Student: Which surface of the target does this minibinder cover? The target is endoribonuclease YbeY from an Oscillospiraceae bacterium.

Target sequence: MNYIDLSIGEGVSFKKEQEDIIYDIVNKVCDEEKLPFDIYLSVIVVSKEEIRKINLEQRNIDKPTDVLSFPSLNFSKDYKLLDKIDKKDLDPQYNAVFLGDMVICYDKIIEQAEEYGHSKERELSYLTVHSMYHLLGYDHEDLQMKKDMRLKEEKILSL

Starting binder: NAELDAIEAEVETRPFISYVKVWLRLMAVRERDDSPEVREQIAEIFAKVEEIRELFGQGPLRARV

Predicted starting complex, target first:
Amino acid sequence: MNYIDLSIGEGVSFKKEQEDIIYDIVNKVCDEEKLPFDIYLSVIVVSKEEIRKINLEQRNIDKPTDVLSFPSLNFSKDYKLLDKIDKKDLDPQYNAVFLGDMVICYDKIIEQAEEYGHSKERELSYLTVHSMYHLLGYDHEDLQMKKDMRLKEEKILSL
Amino acid sequence: NAELDAIEAEVETRPFISYVKVWLRLMAVRERDDSPEVREQIAEIFAKVEEIRELFGQGPLRARV
Repeated sequence: MNYIDLSIGEGVSFKKEQEDIIYDIVNKVCDEEKLPFDIYLSVIVVSKEEIRKINLEQRNIDKPTDVLSFPSLNFSKDYKLLDKIDKKDLDPQYNAVFLGDMVICYDKIIEQAEEYGHSKERELSYLTVHSMYHLLGYDHEDLQMKKDMRLKEEKILSL
Repeated sequence: NAELDAIEAEVETRPFISYVKVWLRLMAVRERDDSPEVREQIAEIFAKVEEIRELFGQGPLRARV
């Protein structure tokens, strides 16, 4: 069973509906990638000011963003996850692999959904898929990697 | 500092720890008390987090967007 360790900051809104979207996406990604283990991740919902401070500290960019992903797994240039995980990567408390942190500014996501003309649910779903693939070691530093990651994201979002 | 002691104890007992959660808690303490003693204890806690991450084979801390 996959787990989400959810932390919601003071003065921010993140309800059961939003949490259910994250669980649905996490399960879909794990099933599609055929992970032979359960996972858990930390989901941390923060204000625009808080994510701005994190973004500045971690990326040297002094502005809020929608989601920051902090992978815990140690990846090589080859991001075939199954070849890199063994029993020592399992947390004995959860019997699951810790993927890392997903830091969400839902207020920023709502703003972006309005700007793009999408529902906030669709925007959250896309960014959650995007974050999940980062936590699994995918990246988009060059054109081929970007195309590969986009194809995986679109597949999850189709159903 | 009681909050710092609690954070430190949690870091010492958990093999897989959220760096971001630790960072947020430490910065909240520092915002309320920026004394040299608090800064030193915060630095010690960060050092323990790095040590534990390396011990359990976790990758380097890098934010992705």

Tutor: It covers exposed strands and neighboring helices and loops. The binder's second helix rests against target Ile44, Ile54 and Phe70, while its tail follows target Ser69 to Ser72 and ends among histidines. All structures and outcomes here come from computation rather than measurement.

Student: If you try Lys21→Arg + Trp23→Phe in the binder, what do you anticipate?

Tutor: A predicted improvement. In the second helix, Arg21 keeps lysine's contacts with target Asp5, Ser7 and Ile44, and its branched head adds hydrogen bonds to Ser42 and the Asp5 and Val43 backbones. The smaller Phe23 leaves target Lys53 but still covers Ile54 and Glu57. Neither substitution earns the credit alone, and both enter the running best.

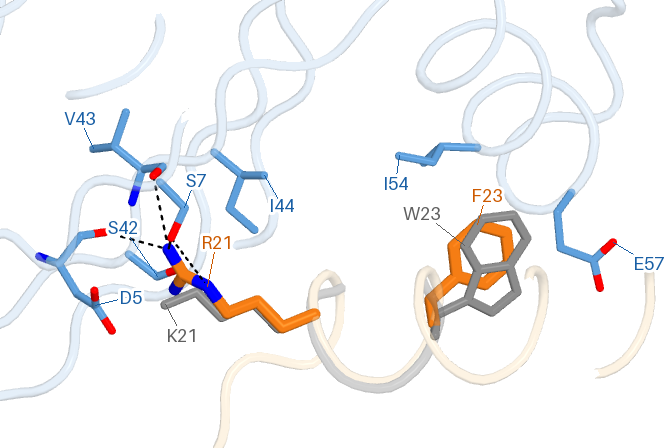
Lys21→Arg + Trp23→Phe, with old side chains gray, new ones orange, and target residues including Asp5, Ser42 and Ile54 blue. Only one of the repeated predictions is pictured each time, with dashes for its possible hydrogen bonds; the text follows the consensus of the predictions, so the two can differ.

Student: Tell me if Arg62→Leu compromises binding.

Tutor: No, predicted binding is intact. Either side chain at this tail position only grazes target Ser69, Phe70 and Pro71, so the charge seems to matter little. Arg62 stays.

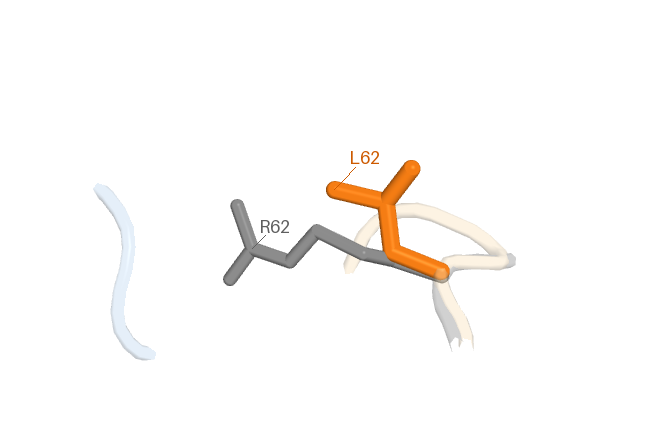
Arg62→Leu, with no target residue near enough to show.

Student: Is binding lower or higher after Ala2→Pro + Gly59→Ala?

Tutor: Higher, by prediction. In the tail, Ala59 keeps glycine's backbone hydrogen bond to target Ser72 and adds contact with Asn74. Its methyl group may help, though Pro2, which has no lasting target contact in the first helix, could act indirectly. Both carry forward.

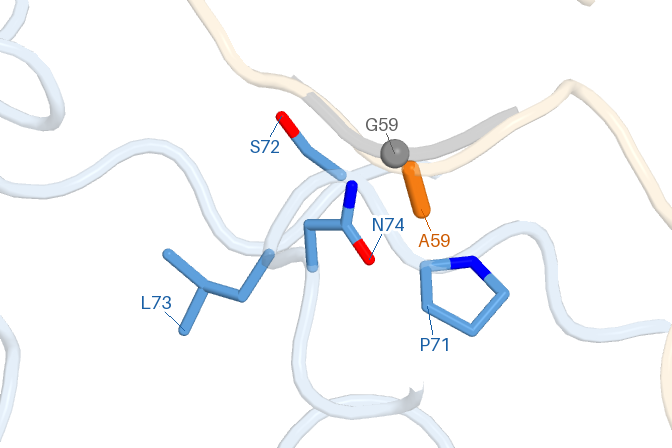
Gly59→Ala beside target Pro71, Ser72, Leu73 and Asn74.

Student: Does the Arg62→Lys candidate hold on more tightly?

Tutor: Seemingly not; its modelled grip stays similar. Lysine keeps the charge and still skims target Ser69 to Pro71. A faint contact with target Glu141 disappears, as does binder Leu24's packing against target Ile54. The running best stands.

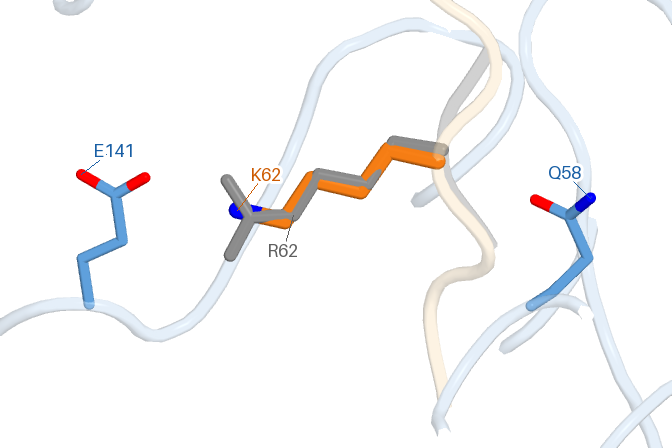
Arg62→Lys near target Gln58 and Glu141.

Student: Any binding benefit from Ser18→Asp?

Tutor: None. It's a large predicted liability. Ser18, in the loop before the second helix, hydrogen-bonds to target Ser42 and Asp101. Aspartate loses those bonds and brings negative charge close to target Asp5 and Asp101, making repulsion the likely cause. Ser18 stays.

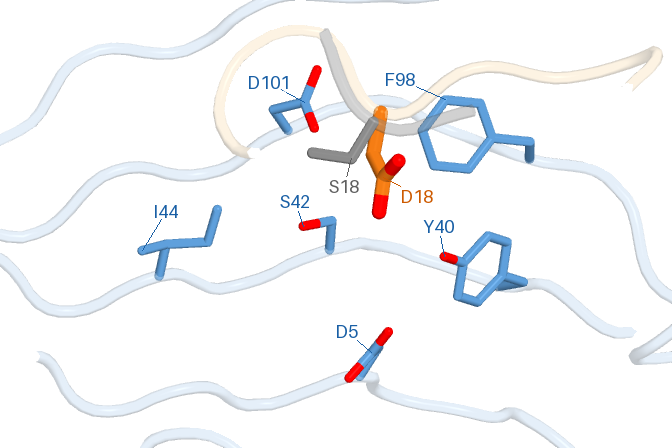
Ser18→Asp among target Asp5, Ser42 and Asp101.

Student: What's the verdict on Arg53→Gln?

Tutor: Unfavorable, with weaker predicted binding. From the third helix, Arg53 hydrogen-bonds to the backbone of target Pro71, which glutamine seems too short to reach. Binder Ser18 and Tyr19 also lose their bonds to target Ser42 and Gln58, respectively. New packing elsewhere apparently cannot compensate, so Arg53 remains.

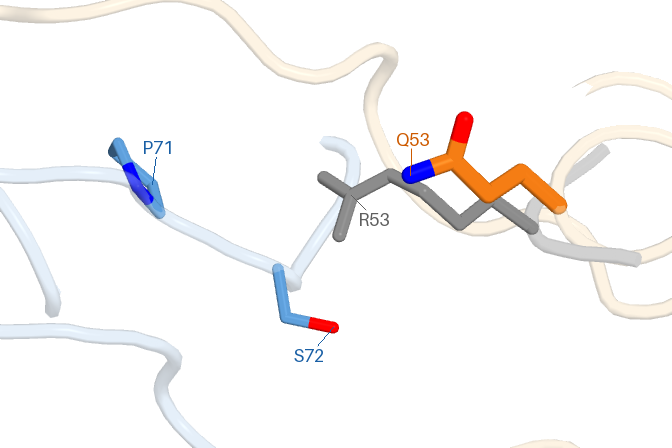
Arg53→Gln beside target Pro71 and Ser72.

Student: What outcome would you anticipate from Leu61→Val?

Tutor: An improvement in computed binding. Leucine at this tail position only brushes target Gln58 and Phe70, whereas valine settles against the Phe70 ring. Its compact, branched shape probably suits that hydrophobic spot better. Val61 joins the running best.

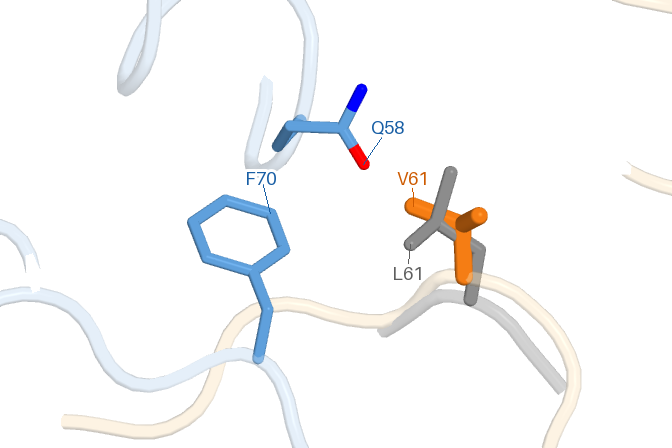
Leu61→Val near target Gln58 and Phe70.

Student: Tell me whether Arg53→Tyr + Ala59→Thr compromises binding.

Tutor: Yes, predicted binding suffers severely. Tyr53 leans on target Ser72 but gives up the hydrogen bond to Pro71. Thr59 loses both the backbone bond to target Ser72 and the packing against Asn74. Releasing neighboring anchors plausibly explains the drop, though each substitution's share is unknown. Neither is kept.

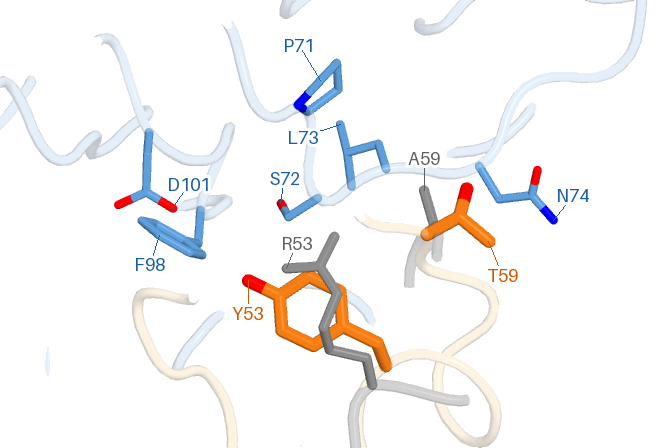
Arg53→Tyr + Ala59→Thr with target residues including Pro71, Ser72 and Asn74.

Student: After Arg21→Gly + Ala59→Met, is binding lower or higher?

Tutor: Lower, in the prediction. Met59 preserves the backbone bond and spreads across target Ser72, Leu73 and Asn74. Gly21, however, forfeits the salt bridge to target Asp5 and the surrounding hydrogen bonds, and may loosen the helix. That looks the likelier cause, although the pair cannot prove it. Both are dropped.

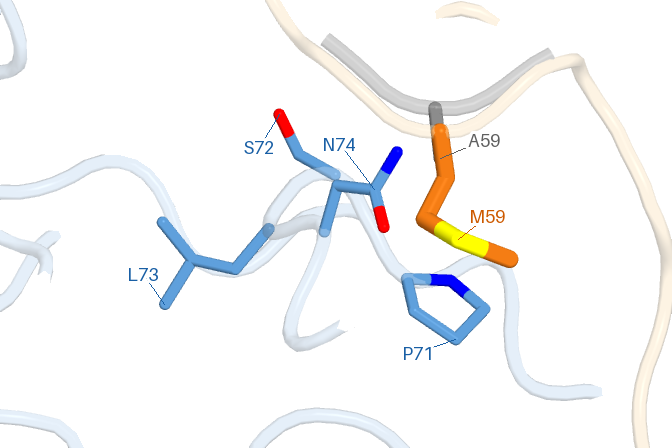
Ala59→Met alongside target Ser72, Leu73 and Asn74.

Student: Does the Arg64→Tyr + Val65→Pro candidate grip more tightly?

Tutor: Apparently not; its predicted hold is similar. At the tail's end, Tyr64 loses the salt bridge to target Asp139 but keeps the backbone bond to Ser69 and contact with Pro71 and His134. Pro65 still bonds through its backbone to target His130 and His134, though no longer His140. The surviving contacts may suffice, and the running best is unchanged.

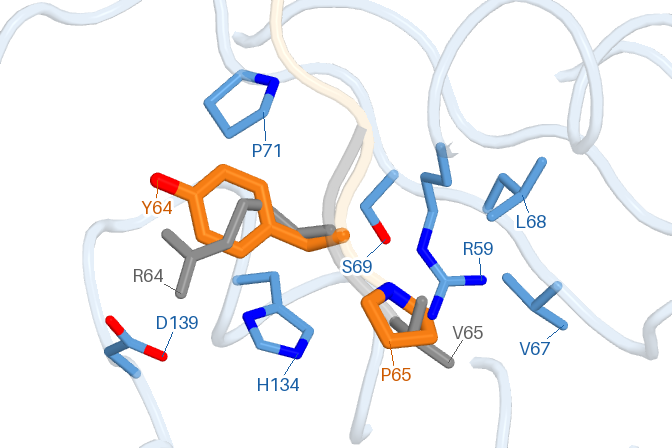
Arg64→Tyr + Val65→Pro near target Arg59, Ser69, Pro71, His134 and Asp139.

Student: Is there any benefit from Phe23→Pro + Arg62→Glu?

Tutor: None; the pair is a major computed liability. Pro23 loses the ring's packing against target Ile54 and Glu57, and proline may distort the second helix. Binder Ser18 and Tyr19 also let go of target Ser42 and Gln58. Glu62 remains peripheral, though its reversed charge could contribute. Neither carries forward.

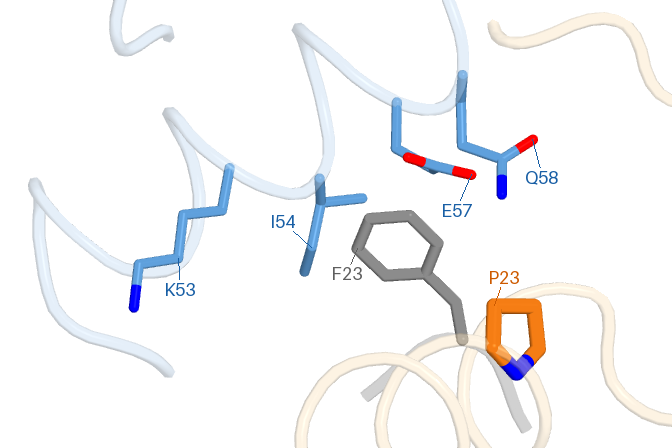
Phe23→Pro facing target Lys53, Ile54, Glu57 and Gln58.

Student: And the verdict on Arg21→Lys + Glu31→Asp?

Tutor: Neutral, with predicted binding essentially unchanged. Lys21 loses arginine's extra hydrogen bonds but retains target Asp5, Ser7 and Ile44. Farther along the helix, Asp31 preserves glutamate's salt bridge to target Lys53. Both charge pairs survive, suggesting those extra bonds are dispensable here. Arg21 and Glu31 stay.

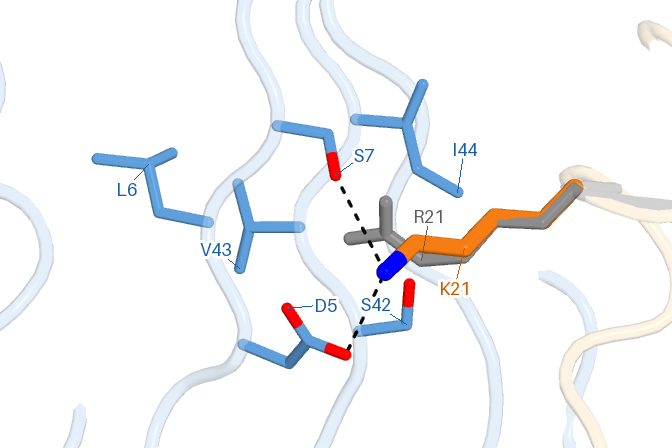
Arg21→Lys over target Asp5, Ser7, Ser42 and Ile44.

Student: What would you anticipate from Arg62→Lys on the current running best?

Tutor: Essentially no predicted change. With binder Val61 now next door, lysine again just skirts target Ser69 to Pro71 and loses a marginal contact with Glu141. It isn't adopted.

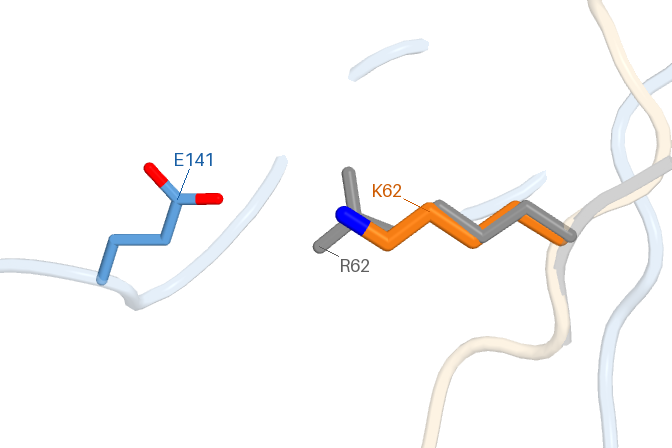
Arg62→Lys near target Glu141.

Student: Does Val20→Ala compromise binding?

Tutor: No, binding is expected to hold. In the second helix, alanine loses valine's packing against target Ile44, Phe70 and Val103, but still touches Asp101 and bonds to it through the backbone. Binder Phe16 gains contacts with target Tyr40 and Asp89, which might offset the loss. Val20 stays.

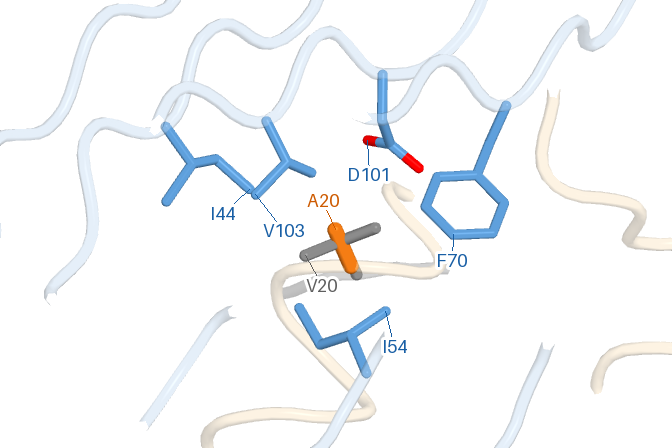
Val20→Ala amid target Ile44, Phe70, Asp101 and Val103.

Student: Is binding lower or higher with Glu54→His?

Tutor: Neither; it is computed to be about the same. Neither residue at this third-helix position steadily touches the target. Binder Arg62 gains a salt bridge to target Glu141 without evident benefit, and Glu54 is retained.

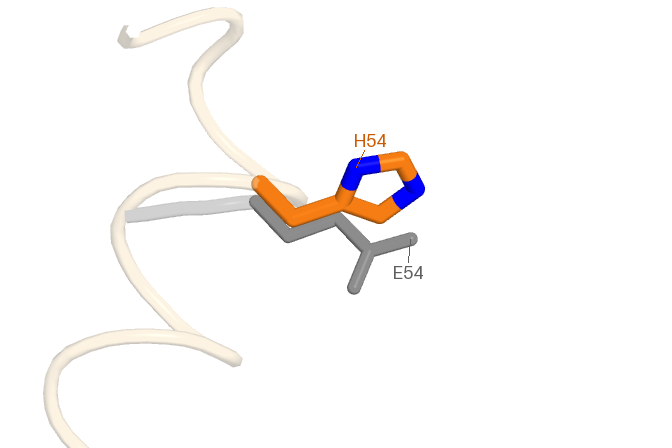
Glu54→His, with no target residue close enough to appear.

Student: Does the Phe23→Tyr candidate hold the target more tightly?

Tutor: Seemingly not; the modelled grip is comparable. Both rings lie against target Ile54 and Glu57, so the hydroxyl appears to add little. Binder Leu24 picks up contact with target Glu50, but the running best keeps Phe23.

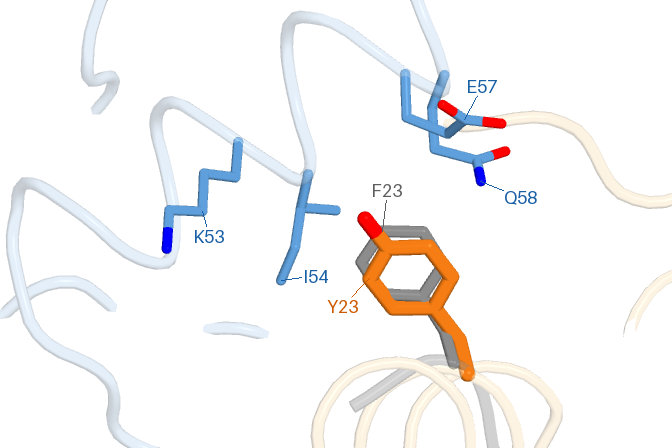
Phe23→Tyr facing target Lys53, Ile54, Glu57 and Gln58.

Student: Any binding benefit from Ile17→Lys + Leu24→Lys?

Tutor: None. Predicted binding falls sharply. In the loop, Lys17 only grazes target Phe98, as isoleucine does. On the second helix, Lys24 replaces leucine's loose contacts with a hydrogen bond to target Ser7 and packing against Ile44. Meanwhile, binder Arg21 loses its bonds to target Ser7 and Val43, and binder Ser18 its bond to target Ser42. Lys24 may compete with Arg21, but the contacts don't fully explain so large a drop. Neither substitution is kept.

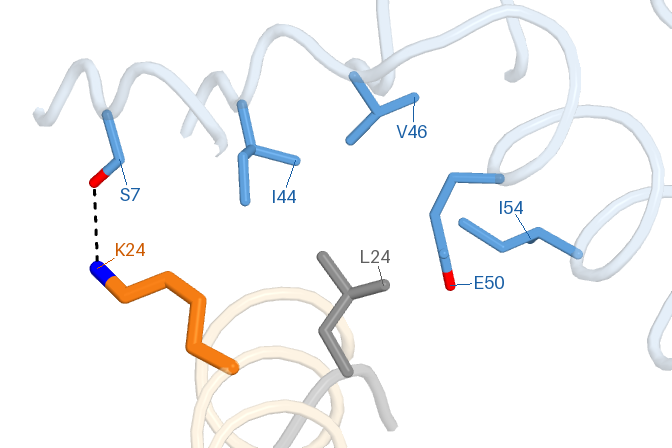
Leu24→Lys near target Ser7, Ile44, Val46, Glu50 and Ile54.

Student: Which design comes out best overall?

Tutor: The one carrying Ala2→Pro + Lys21→Arg + Trp23→Phe + Gly59→Ala + Leu61→Val. It is predicted to bind far better than the start, with a confidently modelled interface.

Final binder: NPELDAIEAEVETRPFISYVRVFLRLMAVRERDDSPEVREQIAEIFAKVEEIRELFGQAPVRARV

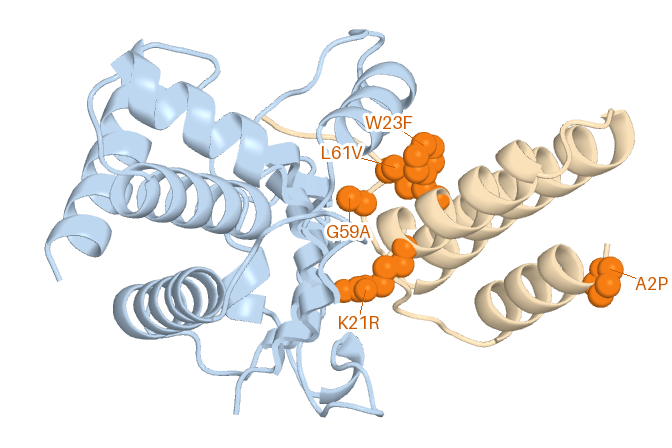
The final complex, with the target pale blue, the binder pale orange, and side chains that differ from the start as orange spheres.

Student: So what does this target want from a binder?

Tutor: Near target Asp5 and Asp101, the predictions favor a small, neutral hydrogen-bonding residue at binder position 18 and a long positive one, arginine or lysine, at 21. They favor phenylalanine or tyrosine at binder position 23, against target Ile54 and Glu57.

Along target Ser69 to Asn74, they favor binder Arg53 reaching the backbone, Ala59 pairing backbone to backbone, and a compact, hydrophobic Val61. Binder positions 20, 64 and 65 tolerate the substitutions tried, which preserve most of their backbone bonds, while 54 and 62 appear peripheral.

The predictions argue against negative charge at binder position 18 and glutamine at 53. With less certainty, because these come in pairs, they also disfavor glycine at 21, proline at 23, tyrosine at 53 with threonine at 59, and lysines at 17 and 24.